# Substitutions in a minibinder against a RelE/ParE family toxin

The target is a type II toxin-antitoxin system RelE/ParE family toxin from Cyclobacteriaceae.

Target sequence: MKYSLHFIEEARLDIKEAFQWYDSKLPELGNSFLDSLYKSLEVIERNPYQYQIQLRSIRKAVLKRFPYLVIFTIKGQRVIVLGVIHSSRNPTVWKKRT

Starting binder sequence: DDEDDYFNFSFFLRVYIAIRRFARRPSDPSKSLSPKDRKRERSTLRALLRQALDGNFSTERMLRIARRFFRRFLRRQ

Predicted structure:
Amino acid sequence: MKYSLHFIEEARLDIKEAFQWYDSKLPELGNSFLDSLYKSLEVIERNPYQYQIQLRSIRKAVLKRFPYLVIFTIKGQRVIVLGVIHSSRNPTVWKKRT
Amino acid sequence: DDEDDYFNFSFFLRVYIAIRRFARRPSDPSKSLSPKDRKRERSTLRALLRQALDGNFSTERMLRIARRFFRRFLRRQ
């Protein structure tokens, strides 16, 4: 069973910022970040409930090879991505988005 | 309208990954895209990223960009 992915504007900006930062560091590194993100999103799409609730209805997934978290919630058959946040950031950054 | 915008970003990621997988599929690991083809891949990916991440991108525009990229390779068959 597959859920539809939706991104709030702040999450899209998170992805843009992370991509631009990695792309500025080494050739192909921004593309590798998007590859890792896409693989993580595929896993979430297949079974988003496998991730434990962190706060209220919010769940998080850790990206492979990059220190980023995908912050999301589930509403019906929709996975709503609330953020793509560096794992060192204070949780208050994405808590305001709920 | 809002559902179209959310779907467009998810669809962007699928198109983006498809282009990268296509560009990284040489039959011989020692082979790589020509300098011109690598430049074209990079330009296409940048165009897709700009459109999708700014939130004003339609599925039709993404398909047009993708078709233009793949047309270079499909016509050679």
């Amino acid at each position: 069973m597959k859920y539809s992915l939706h991104f709030i504007e702040e999450a899209r900006l998170d992805i843009k910022e992370a991509f631009q930062w990695y792309d500025s560091k080494l050739p192909e590194l921004g593309n590798s970040f998007l590859d890792s993100l896409y693989k993580s999103l595929e896993v979430i799409e297949r079974n988003p409930y496998q991730y434990q609730i962190q706060l209220r209805s919010i769940r998080k997934a850790v990206l492979k090879r990059f220190p980023y978290l995908v912050i999301f919630t589930i509403k019906g058959q929709r996975v709503i991505v609330l953020g793509v946040i560096h794992s060192s950031r204070n949780p208050t950054v994405w808590k305001k988005r709920t | 309208d809002d559902e179209d915008d959310y779907f467009n970003f998810s669809f962007f990621l699928r198109v983006y990954i498809a282009i990268r997988r296509f560009a990284r599929r040489p039959s011989d690991p020692s082979k790589s895209l020509s300098p011109k083809d690598r430049k074209r891949e990079r330009s296409t990916l940048r165009a897709l990223l700009r459109q999708a991440l700014d939130g004003n991108f339609s599925t039709e525009r993404m398909l047009r960009i993708a078709r233009r990229f793949f047309r270079r390779f499909l016509r050679r068959q």

All structures and binding effects here are computed rather than measured, and they may be mistaken.

## Step 1: Glu3Arg and Leu49Phe

The starting design is the first template. Its Glu3, in helix 1, forms a salt bridge with target Arg78, and its Leu49, in helix 2, rests against target Phe19. For the Glu3Arg and Leu49Phe variant, the predicted strength of binding shrinks, and the template stays.

The variant has no reliable placement on the target. Charge reversal beside target Arg78 or crowding at target Phe19 could be responsible.

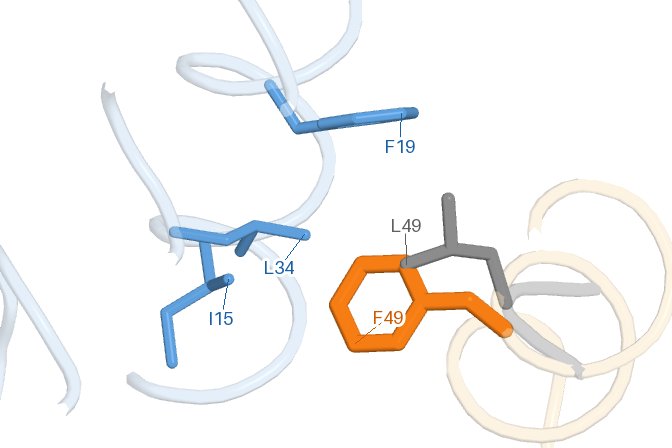
Leu49Phe, with the old side chain in gray, the new one in orange, and target Ile15, Phe19 and Leu34 in blue. These views use one predicted model apiece and draw its polar contacts as dashes; the description keeps to bonds found in a majority of the models.

## Step 2: Leu53Lys

Binder Leu53, in helix 2, lies against target Lys16. If Leu53Lys is tested, it should come out behind the template in predicted binding, so leucine stays.

No dependable bound structure emerges. Lysine probably trades a nonpolar contact for repulsion from target Lys16.

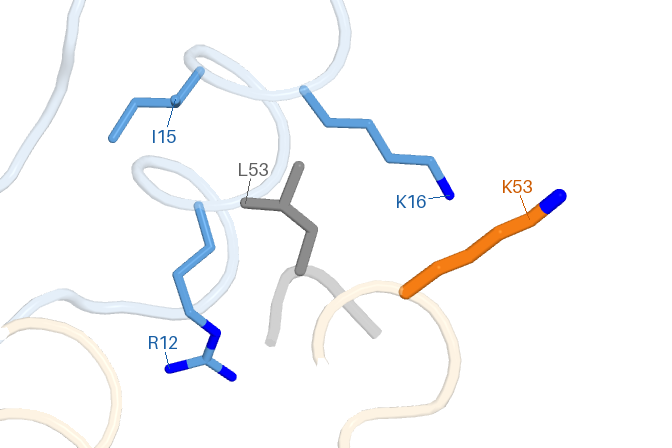
Leu53Lys, laid onto the earlier design's pose, with target Arg12, Ile15 and Lys16.

## Step 3: Leu53Phe

The same leucine, touching target Lys16, now becomes aromatic. For Leu53Phe, the model expects binding to rise sharply, and the variant becomes the template.

Phe53 contacts target Ile15, Lys16 and Phe19 and makes a backbone hydrogen bond to that lysine. The broader ring likely covers a nonpolar patch that leucine only partly reaches.

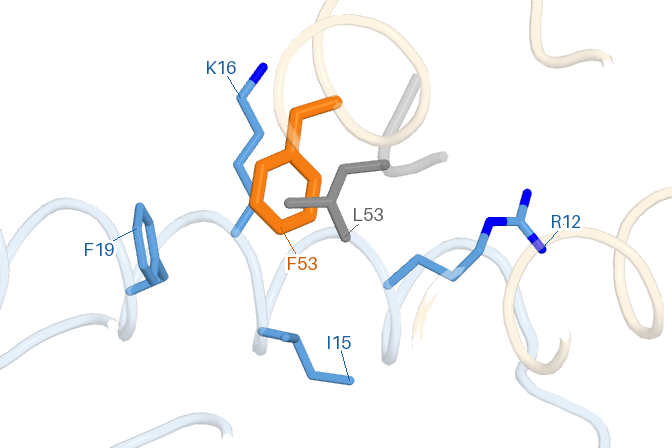
Leu53Phe with target Arg12, Ile15, Lys16 and Phe19.

## Step 4: Tyr6Ala

Binder Tyr6, in helix 1, sits against His6 and Phe7 on a target strand. If Tyr6Ala goes ahead, the template is predicted to be outperformed as a binder, so alanine is carried forward.

Ala6 keeps both contacts and adds a backbone-to-backbone hydrogen bond with target Phe7, which binder Ser10 now also touches. Binder Asp2 gains a salt bridge with target Arg12, although it nears the like-charged target Glu9. The smaller side chain seems to let the helix settle closer to the strand.

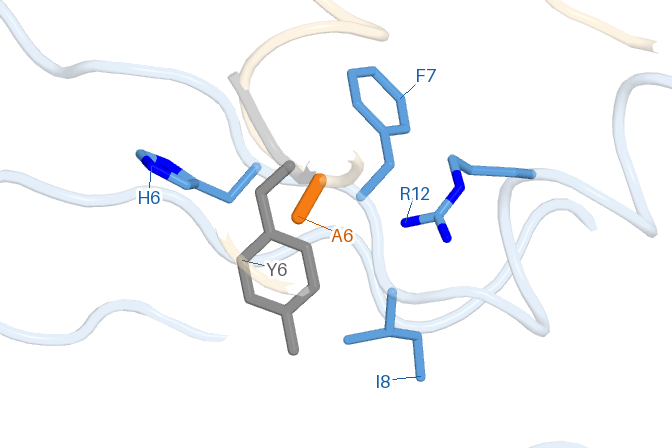
Tyr6Ala with target His6, Phe7, Ile8 and Arg12.

## Step 5: Phe9Leu and Leu49Val

Binder Phe9, in helix 1, contacts target Phe7, Arg12 and Ile15, while binder Leu49 meets target Phe19. For the Phe9Leu and Leu49Val variant, predicted binding weakens, and neither substitution is kept.

Val49 still reaches target Phe19, but Leu9 loses target Ile15. Despite some new packing elsewhere, the binder also loses its Ala6 backbone bond and Asp2 salt bridge. The Phe9 ring may help seat this end of the helix, though its effect is not isolated.

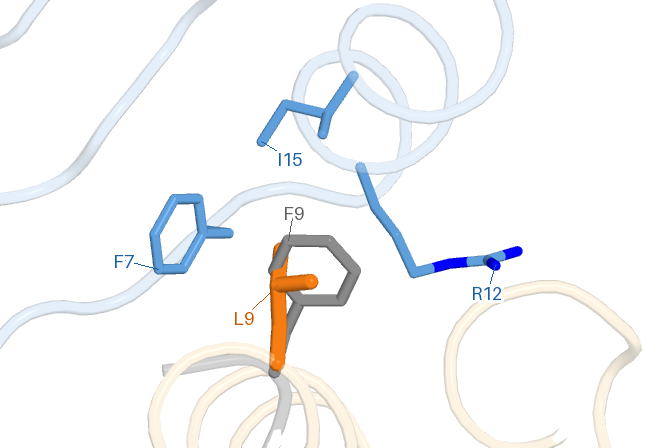
Phe9Leu with target Phe7, Arg12 and Ile15.

## Step 6: Glu3Phe and Phe9Leu

Binder Glu3 pairs with target Arg78, and binder Phe9 spans target Phe7, Arg12 and Ile15. If Glu3Phe and Phe9Leu are tested together, they should come out far behind the template in predicted binding, so both are dropped.

Phe3 touches target His6 in place of the salt bridge. Leu9 again misses target Ile15, and the binder's Ala6 backbone bond and Asp2 salt bridge again disappear. Losing the charge pair at position 3 plausibly adds to the cost.

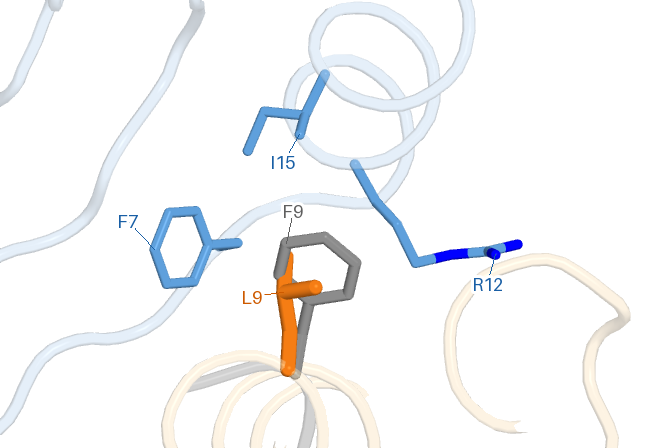
Phe9Leu beside target Phe7, Arg12 and Ile15.

## Step 7: Asp2Glu and Tyr16Phe

In helix 1, binder Asp2 pairs with target Arg12 near target Glu9, and binder Tyr16 hydrogen-bonds to target Asn31 and touches target Leu34. For Asp2Glu with Tyr16Phe, the model expects binding to rise, and both enter the template.

Glu2 keeps the salt bridge and adds a hydrogen bond to the backbone of target Glu9, whose charge remains close. Phe16 gives up its hydrogen bond and lies against target Asn31 and Leu34. Longer reach at position 2, a less polar ring at 16, or both may explain the gain.

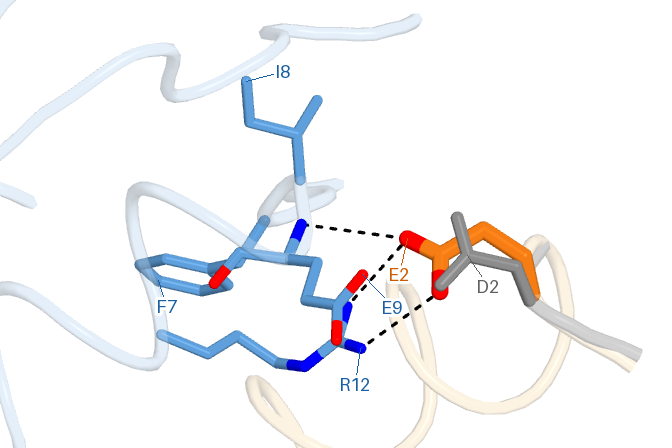
Asp2Glu with target Phe7, Ile8, Glu9 and Arg12.

## Step 8: Arg20Asn

Binder Arg20, in helix 1, forms salt bridges with target Glu28 and Asp35 and leans on target Asn31. If Arg20Asn goes ahead, the template is expected to remain the better binder, so it stands.

Asn20 only grazes target Asn31. Binder Arg21 picks up a salt bridge with target Asp35, but this apparently cannot replace a long cation serving both acids.

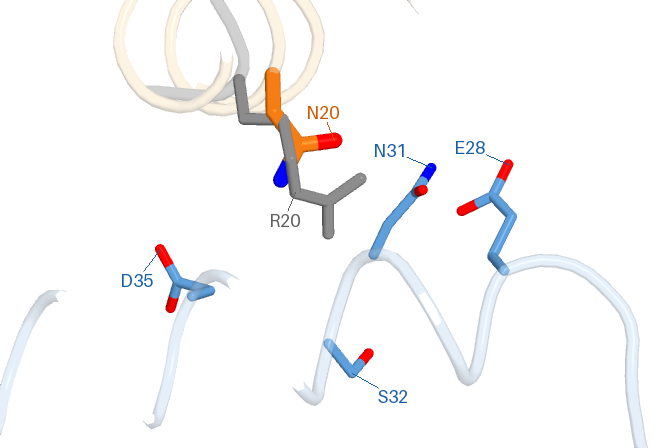
Arg20Asn with target Glu28, Asn31, Ser32 and Asp35.

## Step 9: Ser10Ala and Phe53Trp

Binder Ser10, in helix 1, touches target Leu5 and Phe7 and hydrogen-bonds to that leucine's backbone. Binder Phe53 covers target Ile15, Lys16 and Phe19. For the Ser10Ala and Phe53Trp variant, the computed strength of binding shrinks greatly, and neither is retained.

The bound arrangement is uncertain. Alanine lacks the bonding hydroxyl and tryptophan may be too large for the patch, but these effects cannot be separated.

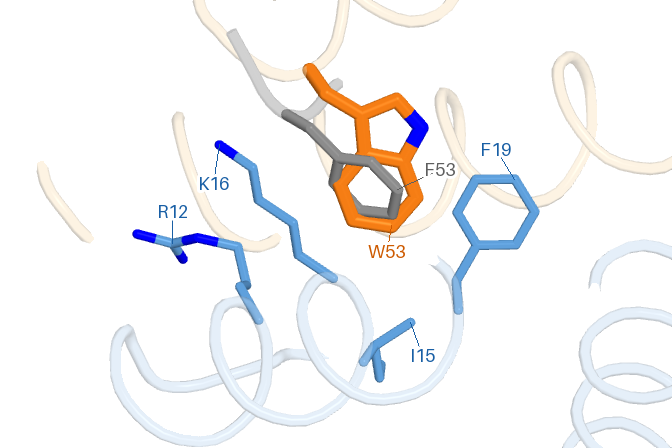
Phe53Trp with target Arg12, Ile15, Lys16 and Phe19.

## Step 10: Ile17Arg

Binder Ile17, in helix 1, fits against target Asp35 and Tyr38. If Ile17Arg is tested, its predicted binding should trail the template's, so isoleucine stays.

Arg17 keeps target Tyr38 but loses target Asp35 and approaches target Lys39, while binder Glu2 loses its contacts. Charge repulsion and a poorer fit are likely causes.

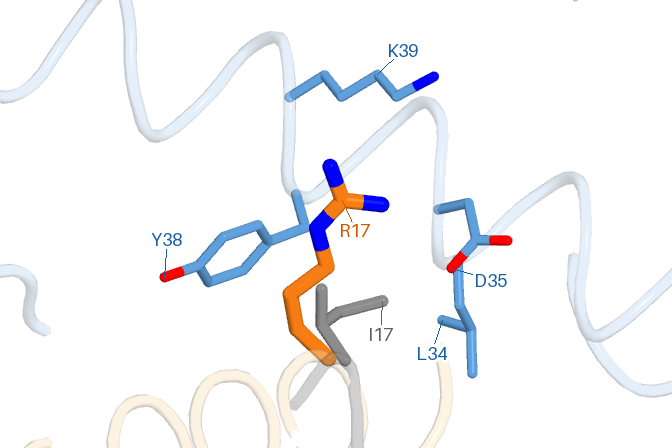
Ile17Arg with target Leu34, Asp35, Tyr38 and Lys39.

## Step 11: Arg14His and Phe53Ile

Binder Arg14, in helix 1, lies along target Tyr38, hydrogen-bonds to it and forms a salt bridge with target Glu45. Binder Phe53 occupies the patch around target Lys16. For Arg14His with Phe53Ile, the model expects binding to fall steeply, and the template is unchanged.

The variant cannot be placed with confidence. Histidine is shorter than arginine and mostly neutral, and isoleucine lacks the broad ring, so either could contribute.

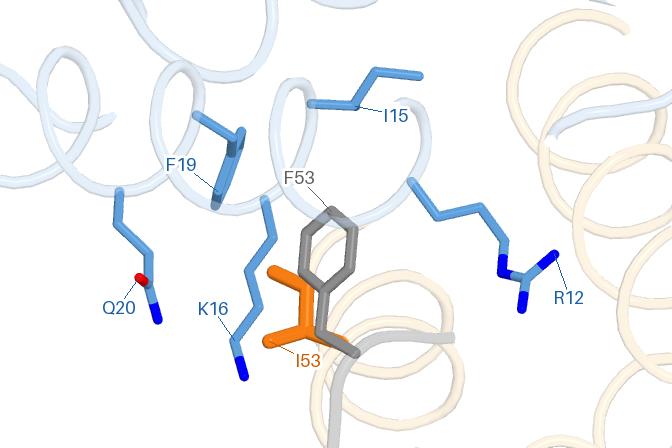
Phe53Ile with target Ile15, Lys16, Phe19 and their neighbors.

## Step 12: Phe7Arg

The binder's own Phe7, in helix 1, touches target His6. If Phe7Arg goes ahead, the template is predicted to be roughly matched as a binder, and the substitution is not adopted.

Arg7 preserves that contact but sits near target Arg78, and binder Arg14 nears target Lys2. These like charges seem to cost little, perhaps because solvent screens them.

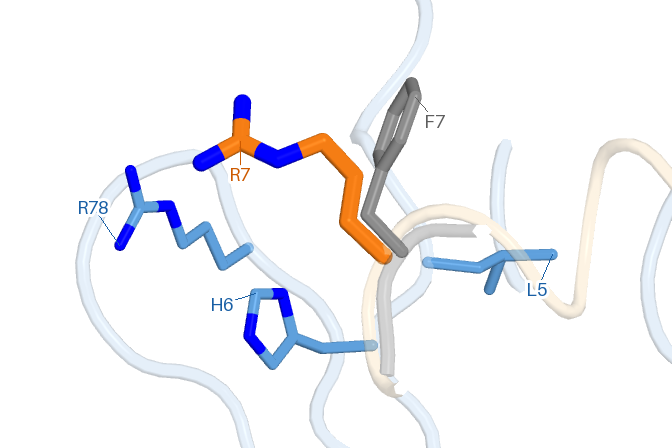
Binder Phe7Arg with target Leu5, His6 and Arg78.

## Step 13: Phe53Leu

Binder Phe53, on target Ile15, Lys16 and Phe19, returns to its starting identity. For the Phe53Leu variant, predicted binding strength drops sharply, so phenylalanine stays.

Leu53 retains the packing and backbone hydrogen bond at target Lys16 but loses target Ile15 and Phe19. This mirrors step 3 and suggests that the ring's nonpolar coverage matters more than the hydrogen bond.

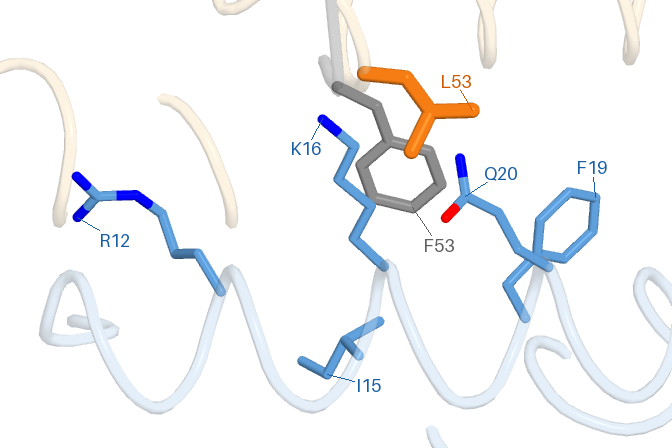
Phe53Leu with target Arg12, Ile15, Lys16, Phe19 and Gln20.

## Step 14: Leu13Phe and Phe16Ile

In the middle of helix 1, binder Leu13 contacts target Phe7 and Tyr38, and binder Phe16 contacts target Asn31 and Leu34. If Leu13Phe and Phe16Ile are tested together, they should finish well behind the template in modelled binding, and both are discarded.

No trustworthy complex results. A ring at 13 may overfill its space, or a β-branched residue at 16 may cover the target helix poorly.

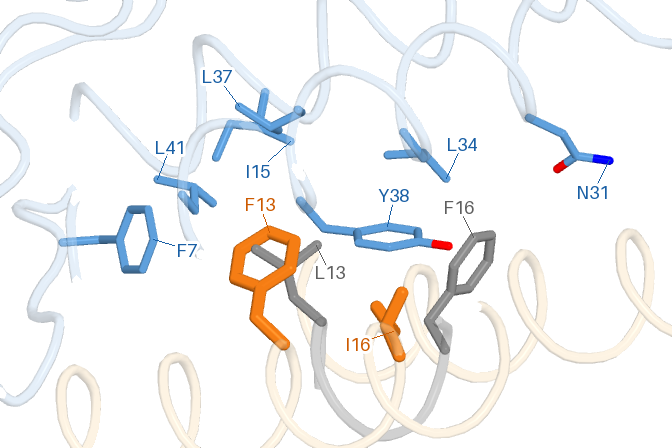
Leu13Phe and Phe16Ile with target residues including Phe7, Asn31, Leu34 and Tyr38.

## Step 15: Arg14Trp

Binder Arg14, the partner of target Tyr38 and Glu45, now changes alone. For Arg14Trp, the model expects a large fall in binding, and arginine is kept.

The binder's position becomes uncertain. Tryptophan cannot form the salt bridge, so the site probably prefers a long, flexible cation, consistent with step 11.

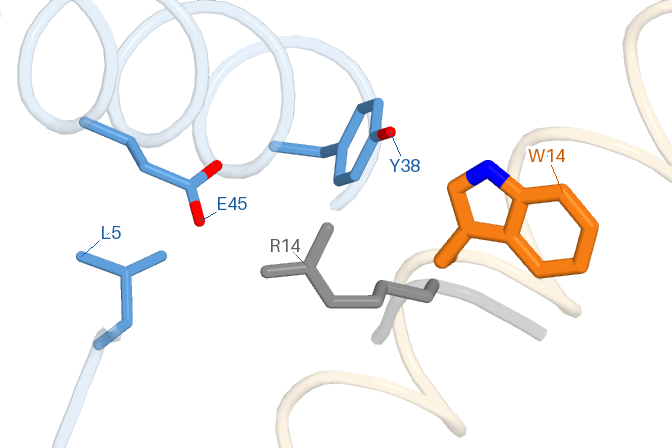
Arg14Trp with target Leu5, Tyr38 and Glu45.

## Step 16: Ile17Leu

Binder Ile17, against target Asp35 and Tyr38, is exchanged for its isomer. If Ile17Leu goes ahead, the template is predicted to be much the better binder, so it remains.

Leu17 touches target Tyr38 but, like Arg17, misses target Asp35. Isoleucine's shape may suit this spot, although the contacts do not explain so large a loss.

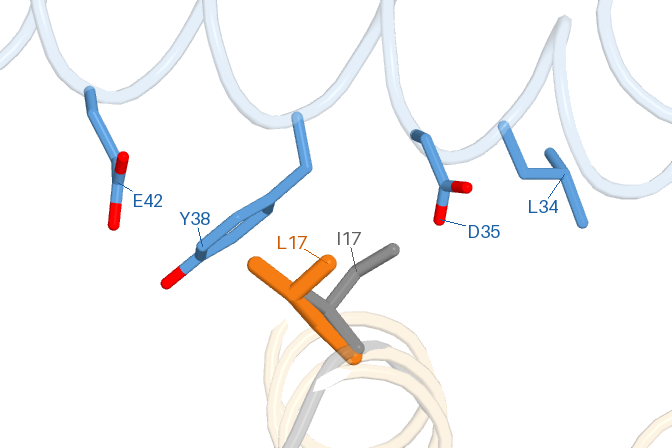
Ile17Leu with target Leu34, Asp35, Tyr38 and Glu42.

## Step 17: Leu49Glu

Binder Leu49 rests on target Phe19. For the Leu49Glu variant, the modelled strength of binding shrinks markedly, and leucine is retained.

Glu49 scarcely reaches the ring, and the binder shifts. Its Phe16 and Arg20 now meet target Phe19, while its Glu2 loses target Glu9 and Arg12. A carboxylate is probably a poor partner for this aromatic surface.

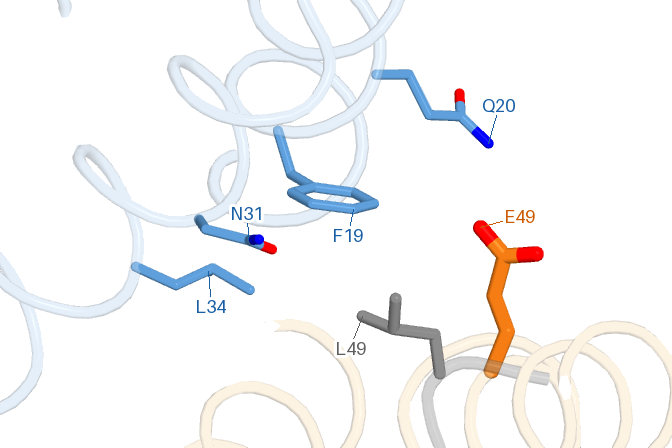
Leu49Glu with target Phe19, Gln20, Asn31 and Leu34.

## Step 18: Arg42Tyr

Binder Arg42, in helix 2, has no lasting contact with the target. If Arg42Tyr is tested, it should fall far behind the template in predicted binding, so it is set aside.

No reliable binding mode appears, and direct contacts offer no explanation. An effect on the binder's fold or on long-range charge attraction is possible.

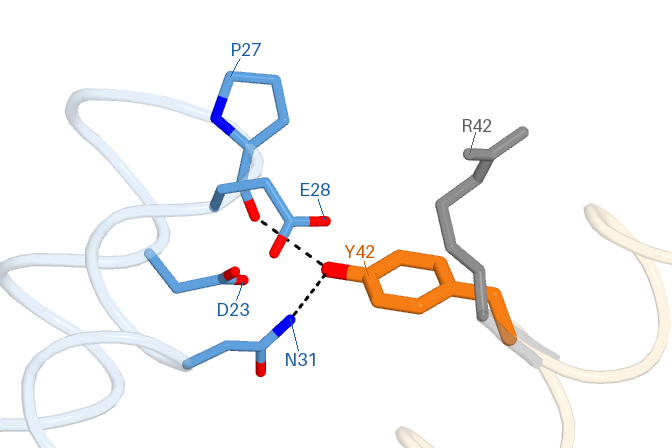
Arg42Tyr with target Asp23, Pro27, Glu28 and Asn31.

## Step 19: Asp5Arg and Ile65Asp

Binder Asp5, in helix 1, just brushes target Arg12, and binder Ile65, in helix 3, makes no consistent target contact. For Asp5Arg with Ile65Asp, the model expects binding to hold about level, and the template stays.

Arg5 lies near the like-charged target Arg12, and Asp65 remains off the interface. Both positions appear peripheral to binding.

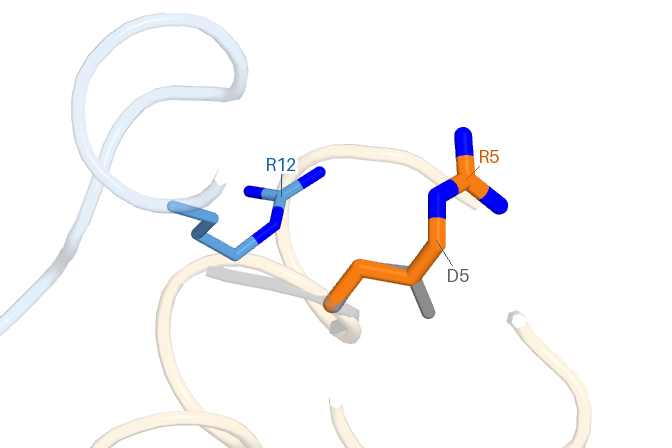
Asp5Arg with target Arg12.

## Final design: Asp2Glu, Tyr6Ala, Tyr16Phe and Leu53Phe

The best design is the template from step 7, which is predicted to bind far better than the start and has a confidently modelled interface.

Final binder sequence: DEEDDAFNFSFFLRVFIAIRRFARRPSDPSKSLSPKDRKRERSTLRALLRQAFDGNFSTERMLRIARRFFRRFLRRQ

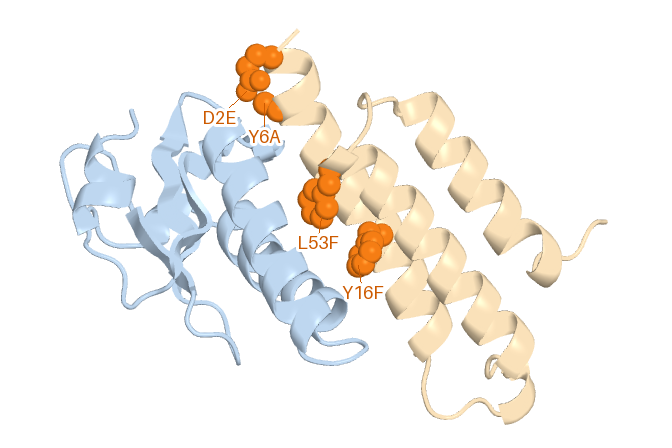
The final complex, with the target in pale blue, the binder in pale orange and side chains that differ from the start as orange spheres.

## What the predictions favor

On binder helix 2, the predictions favor phenylalanine at 53, covering target Ile15, Lys16 and Phe19, with leucine at 49 beside it. On helix 1, they favor a small residue at 6, allowing a backbone bond to target Phe7, and isoleucine at 17, against target Asp35 and Tyr38. Long cations suit the target's acids, with binder Arg14 reaching target Glu45 and binder Arg20 reaching target Glu28 and Asp35.

Support for other binder positions comes only from paired substitutions. It points to glutamates at 2 and 3 for target Arg12 and Arg78, serine at 10 for the backbone of target Leu5, and a nonpolar face of Phe9, Leu13 and Phe16.

Binder positions 5, 7 and 65 appear to tolerate the changes tried. The predictions disfavor lysine or leucine at 53, an acid at 49, replacing the arginines at 14 and 20, and even changes that look harmless, such as leucine at 17 or tyrosine at the noncontacting position 42.